# Side-chain replacements in a nanobody against VapI

The target was the plasmid maintenance system antidote protein VapI, from Micrococcales.

Target sequence: MPNRNGSTLLDRTVAGEVRAEIARHRDVSVSHIAEALDIRRATLSARLNGHVPFSPSLLSDVAQLLGTSASALTARAEALIANSDRASA

Starting nanobody, numbered sequentially along the chain: EVQLVESGGGLVQTGDSLRLSCAASGSAFYAWFMAWFRQAPGKQRELVARVNLVGNTDYADFAKVRFTISRDTAKQTVYLQMSSLRPEDTAVYYCAVLKRRGGYWGQGTQVTVSS

Predicted complex (target, then binder):
């Protein structure tokens, strides 16, 4: 598992928060989001699965579509990481 | 067949309500925004309301109180519910797809409000 100063864990955690946000919208799928952004579904799926980090612009676009912000999703991800560190300590 | 088909326009009296429908095919329904614009004679086309993929809406100031935009995913249709219509609402109303880059609109439906 690659780890360049911990960015891989944050990237995967951000992806998890995006997936959770998508799940809150019953009528919206990964395919619908990809179509709205005019990108391939596979491109979006690779980010959602954690294989490729979200770029700031793509994260912002997806967050806006979902009625939130890249900063909110990133903050949620950071909070989850911080909480996990306390629990394991 | 990627098309926007507007319907529901007509001649009504001041104070009446009217619901416009926009049937969208395929990918058009899942655009960044679907929107209603209107164009009165001699005026530029102006945004009335728009709704994004998850149902978040934006309205022009003149529309905020009297008009409601909505999406029906099962019918792939976007509606504009107009209440308390006034003669100044007389215009051709266009359904539109707004993409991140560009967009397109249908042929329009005429709404005429008599005093």
């Amino acid at each position: 598992m690659p780890n360049r100063n911990g960015s891989t864990l944050l990237d995967r955690t951000v992806a998890g928060e995006v997936r959770a946000e998508i799940a809150r919208h019953r009528d919206v799928s990964v395919s619908h989001i990809a179509e709205a952004l005019d990108i391939r579904r596979a491109t979006l799926s690779a980010r959602l699965n954690g294989h490729v980090p979200f770029s700031p612009s793509l994260l912002s676009d997806v967050a806006q579509l979902l009625g939130t912000s890249a900063s909110a999703l990133t903050a949620r991800a950071e909070a989850l990481i911080a909480n996990s560190d306390r629990a394991s300590a | 067949e990627v098309q926007l088909v507007e319907s529901g326009g007509g001649l009504v009296q001041t104070g009446d309500s009217l619901r416009l429908s926009c049937a969208a095919s395929g990918s058009a329904f899942y655009a960044w925004f679907m929107a209603w614009f209107r164009q009165a004679p001699g005026k530029q086309r102006e945004l009335v309301a728009r709704v994004n993929l998850v149902g978040n809406t934006d309205y022009a100031d003149f529309a905020k109180v009297r008009f409601t935009i909505s999406r029906d995913t099962a019918k792939q249709t976007v509606y504009l519910q107009m209440s308390s219509l006034r003669p100044e609402d007389t215009a051709v109303y266009y359904c539109a797809v707004l993409k991140r880059r560009g967009g397109y609109w249908g042929q329009g439906t005429q709404v005429t409000v008599s005093s």

All structures and changes in binding described here were computed, not measured.

## Round 1: Tyr30Asn/Asn56His

Tyr30Asn/Asn56His was predicted to make the nanobody a less potent binder than the starting design, which remained the incumbent. In CDR1, Tyr30 had rested against the target's His32, while Asn56 in CDR2 only grazed target Gly67. The variant had no reliable pose, but losing the tyrosine ring plausibly cost more than altering the marginal contact.

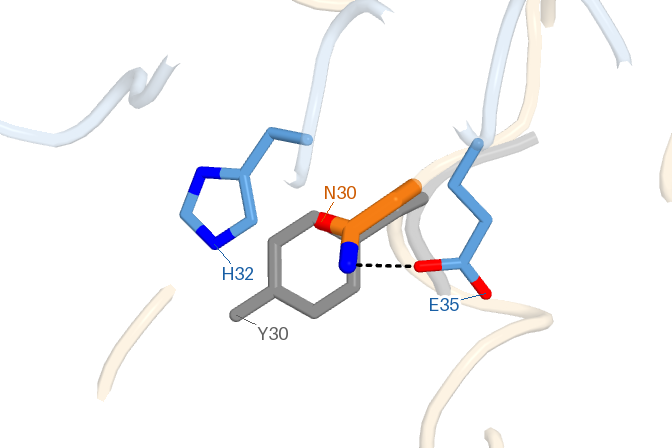
Tyr30Asn beside target His32 and Glu35, with the old side chain gray, the new one orange and target residues blue. Dashes in these pictures mark polar contacts in a single prediction; the description keeps to bonds found in a majority of the models.

## Round 2: Leu53Phe/Leu98Phe

Leu53Phe/Leu98Phe left predicted affinity about the same and was not kept. In CDR2, Leu53 had lain against target Val28, His32 and Ile33, and the larger phenylalanine also reached Ala36 and Leu65. Position 98 in CDR3 made no lasting contact either way. The binder's Tyr30 gained packing against target Glu35, but its Ser27 lost a hydrogen bond to that residue, perhaps offsetting the gains.

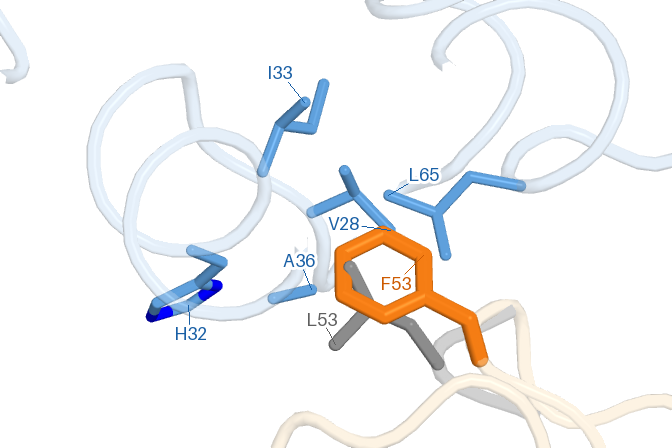
Leu53Phe among target Val28, His32, Ile33, Ala36 and Leu65.

## Round 3: Asn56Trp/Arg100Tyr

Scoring Asn56Trp/Arg100Tyr suggested poorer binding, and the incumbent stayed. Arg100 in CDR3 had packed against target Leu37 and formed a salt bridge with Asp61, which tyrosine cannot make. Tryptophan also added bulk where Asn56 had hardly met the target. With no dependable pose, either could have been responsible.

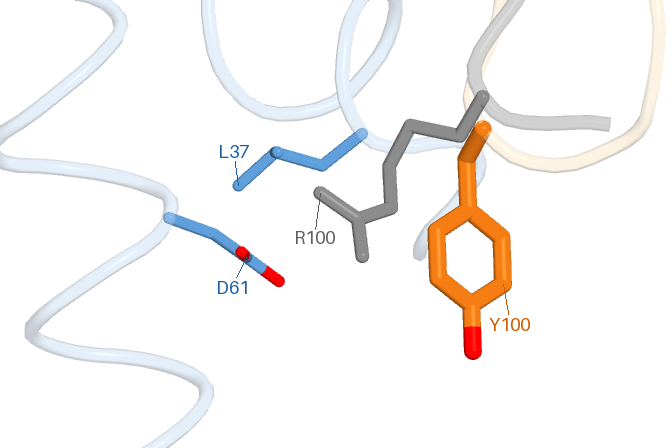
Arg100Tyr beside target Leu37 and Asp61.

## Round 4: Leu53Phe/Val54Ile

The prediction for Leu53Phe/Val54Ile read "probably a better binder", and the variant became the incumbent. Phe53 again extended across the largely hydrophobic patch to target Ala36 and Leu65. Its neighbour Ile54 kept valine's contacts with target His25 and Leu66 but gave up Leu65.

Elsewhere, the binder's Tyr30 gained a hydrogen bond to target His32, its Trp32 reached target Gln64, and its Lys99 bonded to the backbone of target Glu35, although Ser27 lost its hydrogen bond. Since Phe53 had brought no net gain alongside Phe98, the two CDR2 side chains may have fitted best as a pair.

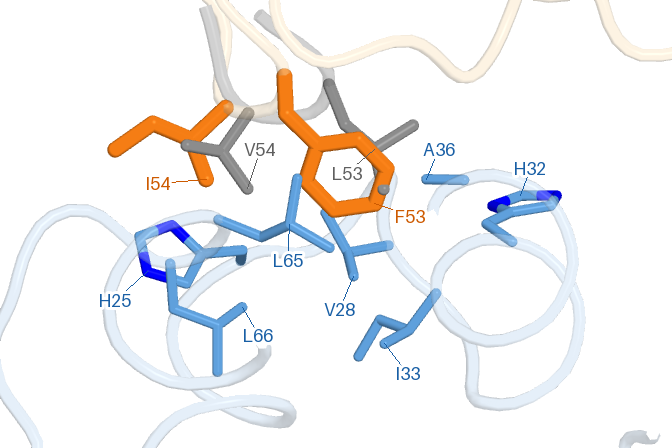
Leu53Phe/Val54Ile against target His25, Val28, His32, Ile33, Ala36, Leu65 and Leu66.

## Round 5: Leu98Ile/Lys99Arg

Leu98Ile/Lys99Arg appeared to leave the nanobody about as potent as the incumbent in the model, and was dropped. Position 98 still had no stable contact. Arg99 preserved lysine's hydrogen bond to the backbone of target Glu35 and added salt bridges with Glu35 and Asp38. Such ion pairs can yield little when they must compete with water.

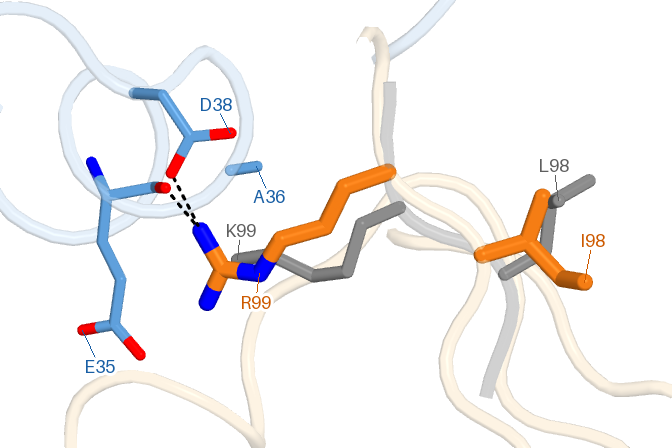
Lys99Arg/Leu98Ile near target Glu35, Ala36 and Asp38.

## Round 6: Tyr30Val/Ile54Phe

Tyr30Val/Ile54Phe severely compromised predicted affinity and was discarded. Valine could reproduce neither Tyr30's ring packing nor its side-chain capacity for hydrogen bonding at target His32. Phenylalanine may also have been too bulky for the place Ile54 held against target His25 and Leu66. No trustworthy pose emerged to test these ideas.

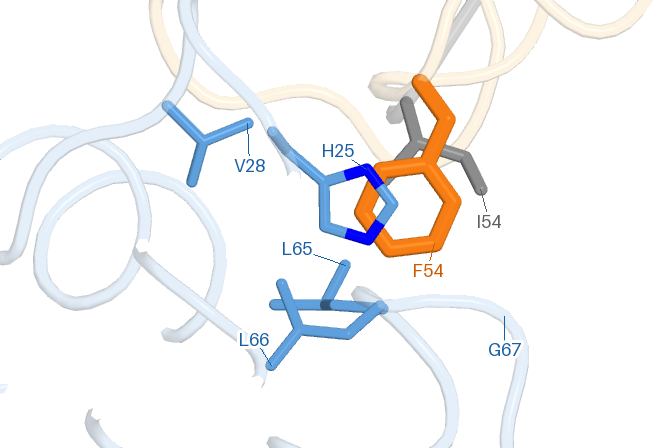
Ile54Phe, laid onto the earlier design's pose, near target His25, Val28, Leu65, Leu66 and Gly67.

## Round 7: Trp32Thr/Phe53Tyr

Scoring Trp32Thr/Phe53Tyr suggested much poorer binding, so the incumbent stood. Trp32 in CDR1 had spanned target Leu37, Asp61, Gln64 and Leu65, far more surface than threonine could cover. Tyrosine kept the ring at position 53 but brought a hydroxyl to a mostly nonpolar patch. Both were plausible liabilities, though the variant could not be placed with confidence.

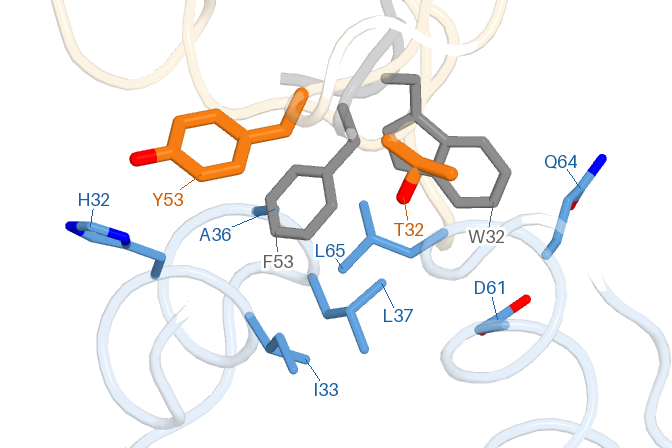
Phe53Tyr/Trp32Thr with target His32, Ile33, Ala36, Leu37, Asp61, Gln64 and Leu65.

## Round 8: Phe53Asn/Ile54Thr

Phe53Asn/Ile54Thr was marked as probably a far worse binder in the modelling, and was set aside. Both replacements put smaller, polar side chains where CDR2 had covered target Val28, Ile33, Leu65 and Leu66. The pose was uncertain, but polar groups would be expected to pay for shedding water there while finding few hydrogen-bond partners.

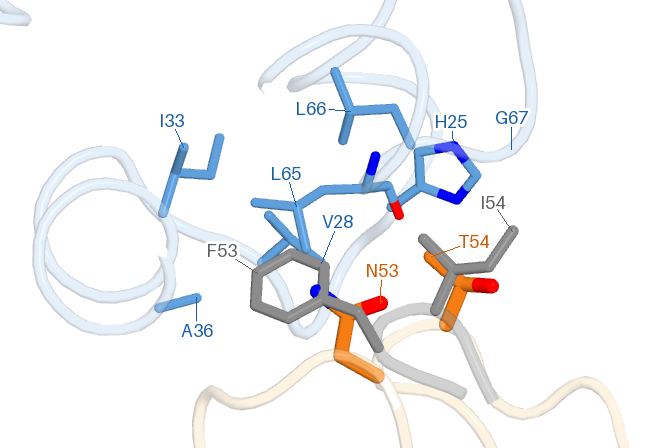
Phe53Asn/Ile54Thr, laid onto the earlier design's pose, near target His25, Val28, Ile33, Ala36, Leu65, Leu66 and Gly67.

## Round 9: Phe53Gln/Arg100His

Phe53Gln/Arg100His was predicted to render the nanobody far less potent than the incumbent, and was not retained. Glutamine offered a polar amide in place of the ring covering target Val28 and Ile33. Histidine, shorter than arginine and mostly uncharged, was unlikely to maintain the salt bridge with target Asp61. No convincing pose was found.

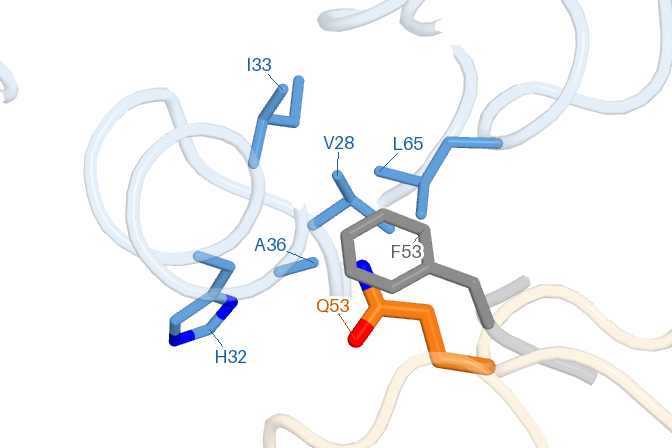
Phe53Gln among target Val28, His32, Ile33, Ala36 and Leu65.

## Round 10: Tyr30Glu/Ile54Phe

Tyr30Glu/Ile54Phe sharply reduced computed affinity, leaving the incumbent in place. Glutamate removed the ring from target His32 and may have been repelled by nearby Glu35, although the pose was unresolved. As in round 6, Phe54 came together with the loss of Tyr30, so its own effect remained unknown.

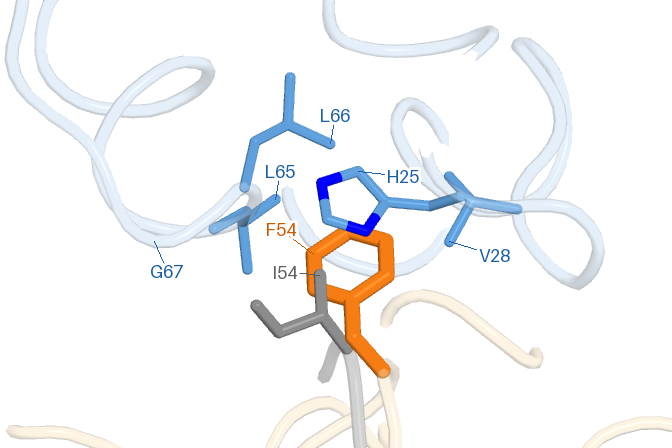
Ile54Phe, laid onto the earlier design's pose, beside target His25, Val28, Leu65, Leu66 and Gly67.

## Round 11: Trp32Gln/Arg100Ala

Scoring Trp32Gln/Arg100Ala suggested weaker binding, and it was passed over. Gln32 merely brushed target Gln64 and Leu65, where tryptophan had packed broadly, and Ala100 only skimmed target Ala36. Both positions had lost their hold on target Leu37 and Asp61, which probably explained the decline.

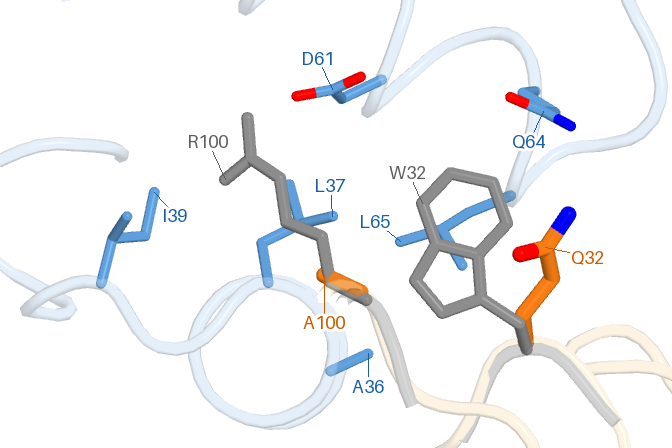
Trp32Gln/Arg100Ala near target Ala36, Leu37, Ile39, Asp61, Gln64 and Leu65.

## Round 12: Arg100Thr/Gly102Ser

The computed verdict on Arg100Thr/Gly102Ser was "probably a better binder", making it the incumbent. Thr100 gave up the salt bridge with target Asp61 but stayed against Leu37 and formed a backbone-to-backbone hydrogen bond with Ala36. Ser102 hydrogen-bonded to target Asp38, where glycine had made no persistent contact.

The binder's Lys99 also packed against that aspartate, and its Arg101 made hydrogen bonds with it involving both backbones. CDR3 seemed to have settled along the end of the target helix and the following loop, a gain that neither replacement could claim alone.

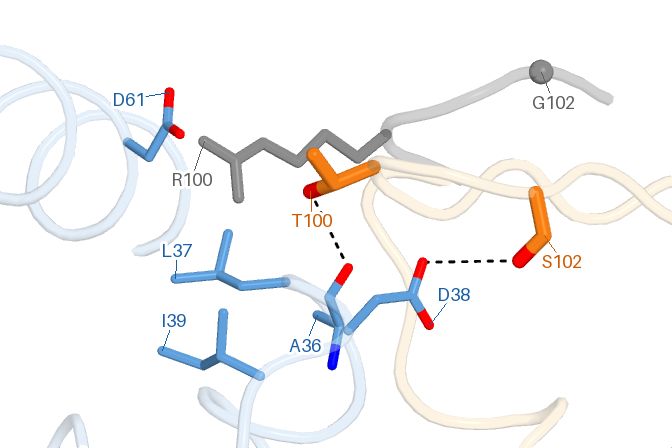
Arg100Thr/Gly102Ser beside target Ala36, Leu37, Asp38, Ile39 and Asp61.

## Round 13: Phe53His/Ser102His

Phe53His/Ser102His was expected to make the nanobody much less potent than the incumbent, and was discarded. Histidine put a smaller, more polar ring on the hydrophobic patch beneath Phe53, and at position 102 it replaced the compact hydroxyl-bearing side chain that had bonded to target Asp38. Without a credible pose, the two effects could not be separated.

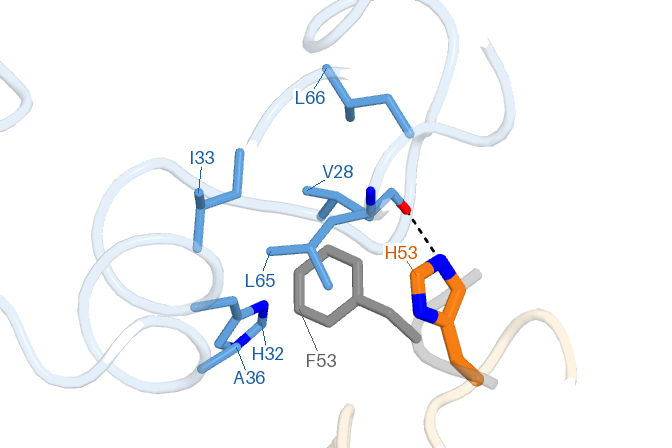
Phe53His among target Val28, His32, Ile33, Ala36, Leu65 and Leu66.

## Round 14: Tyr30Trp/Ala31Arg

Tyr30Trp/Ala31Arg greatly weakened predicted affinity and was not kept. Trp30 still leaned on target His32 but lost tyrosine's hydrogen bond to it and its packing against Glu35. Ala31 had only lightly touched target Ala36 and Leu65, whereas Arg31 bonded to the backbone of Glu35.

Meanwhile, the binder's Lys99 lost its own bond to that backbone and its packing against target Asp38, and Ser27 came away from Glu35. The enlarged CDR1 appeared to have displaced established contacts.

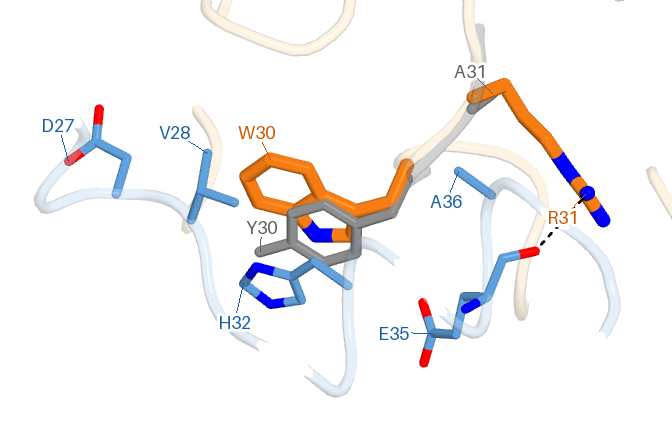
Tyr30Trp/Ala31Arg near target Asp27, Val28, His32, Glu35 and Ala36.

## Round 15: Tyr30Asp/Thr100Val

Scoring Tyr30Asp/Thr100Val suggested far poorer binding, and the incumbent remained. Aspartate removed the ring that had lain against target His32 and Glu35 and put a negative charge near the latter. Valine kept threonine's shape, which had fitted against target Leu37, but lacked its hydroxyl. The more drastic change at position 30 was the likelier cause, though no firm pose supported this.

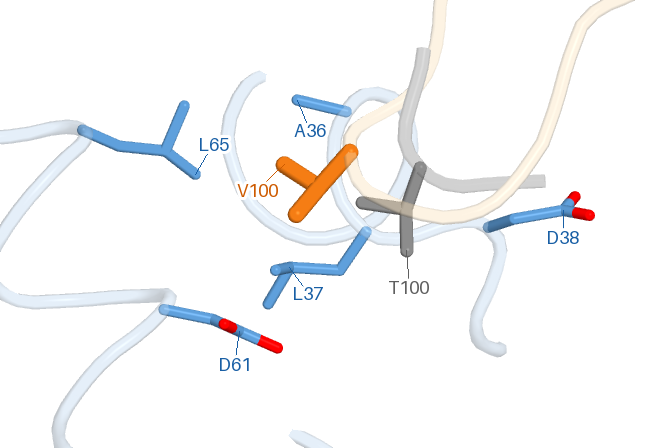
Thr100Val near target Ala36, Leu37, Asp38, Asp61 and Leu65.

## Round 16: Ala31Gly/Arg101Asn

The prediction labelled Ala31Gly/Arg101Asn as probably a better binder, and it took over as the incumbent. Gly31, like alanine, only grazed target Ala36 and Leu65. Asn101 kept arginine's packing against target Asp38 and the hydrogen bond from its own backbone, but lost the one to the aspartate's backbone. The binder's Lys99 switched its salt bridge from target Asp38 to Glu35. These contacts did not clearly explain the gain.

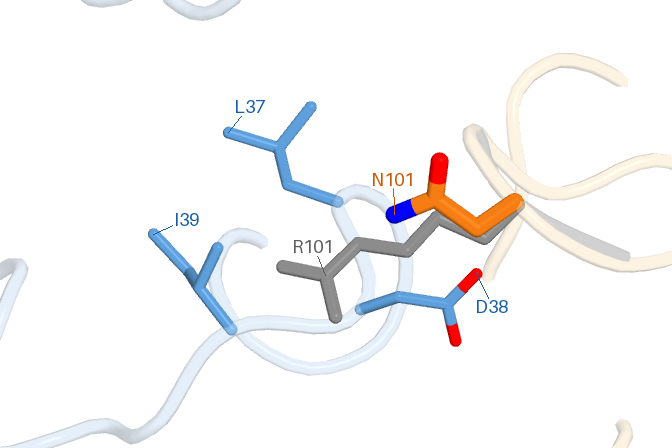
Arg101Asn beside target Leu37, Asp38 and Ile39.

## Round 17: Lys99Arg/Thr100Arg

Lys99Arg/Thr100Arg was predicted to leave the nanobody far less potent than the incumbent, and was dropped. Arg99 kept the bond to the backbone of target Glu35 and added packing against Glu35 and Ala36, but its salt bridge moved to Asp38. Arg100 retained threonine's contacts with target Ala36 and Leu37 and restored the salt bridge with Asp61.

However, the binder's Tyr30 lost a backbone hydrogen bond to target Glu35, and its Asn101 stopped packing against Asp38. Each arginine had been tolerated earlier, so they may have strained this particular loop arrangement, though the contacts hardly accounted for so large a fall.

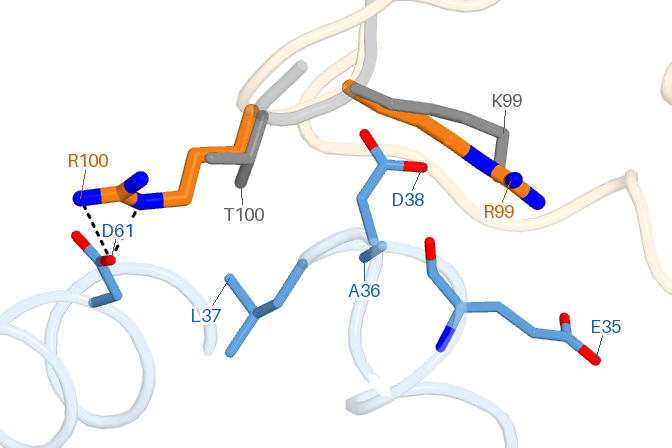
Lys99Arg/Thr100Arg near target Glu35, Ala36, Leu37, Asp38 and Asp61.

## The resulting design

The best design came from round 16 and carried Ala31Gly/Leu53Phe/Val54Ile/Arg100Thr/Arg101Asn/Gly102Ser. It was predicted to bind far better than the starting nanobody, with a confidently modelled interface.

Final sequence: EVQLVESGGGLVQTGDSLRLSCAASGSAFYGWFMAWFRQAPGKQRELVARVNFIGNTDYADFAKVRFTISRDTAKQTVYLQMSSLRPEDTAVYYCAVLKTNSGYWGQGTQVTVSS

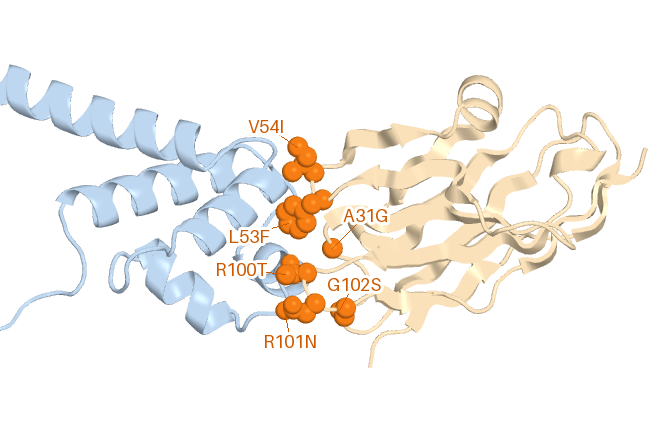
The final complex, with the target pale blue, the binder pale orange and side chains that differ from the start as orange spheres.

## What VapI wants from a binder

The predictions favored a hydrophobic centre on the target's helices. The binder's Phe53 covered target Val28, His32, Ile33, Ala36 and Leu65, with aliphatic Ile54 alongside against His25 and Leu66. In CDR1, the broad ring of Trp32 spanned target Leu37, Asp61, Gln64 and Leu65, while Tyr30 supplied packing and hydrogen bonds at His32 and Glu35. A small residue suited position 31.

In CDR3, the models favored Lys99 against target Glu35, followed by compact polar residues, Thr100, Asn101 and Ser102, following Ala36 through Asp38 with backbone and side-chain hydrogen bonds.

The predictions argued against replacing Tyr30 or Trp32, making position 53 polar, enlarging positions 30 and 31 together, or counting on extra arginine salt bridges for affinity. Because every replacement was tested with a partner, these preferences were firmer for combinations than for single residues.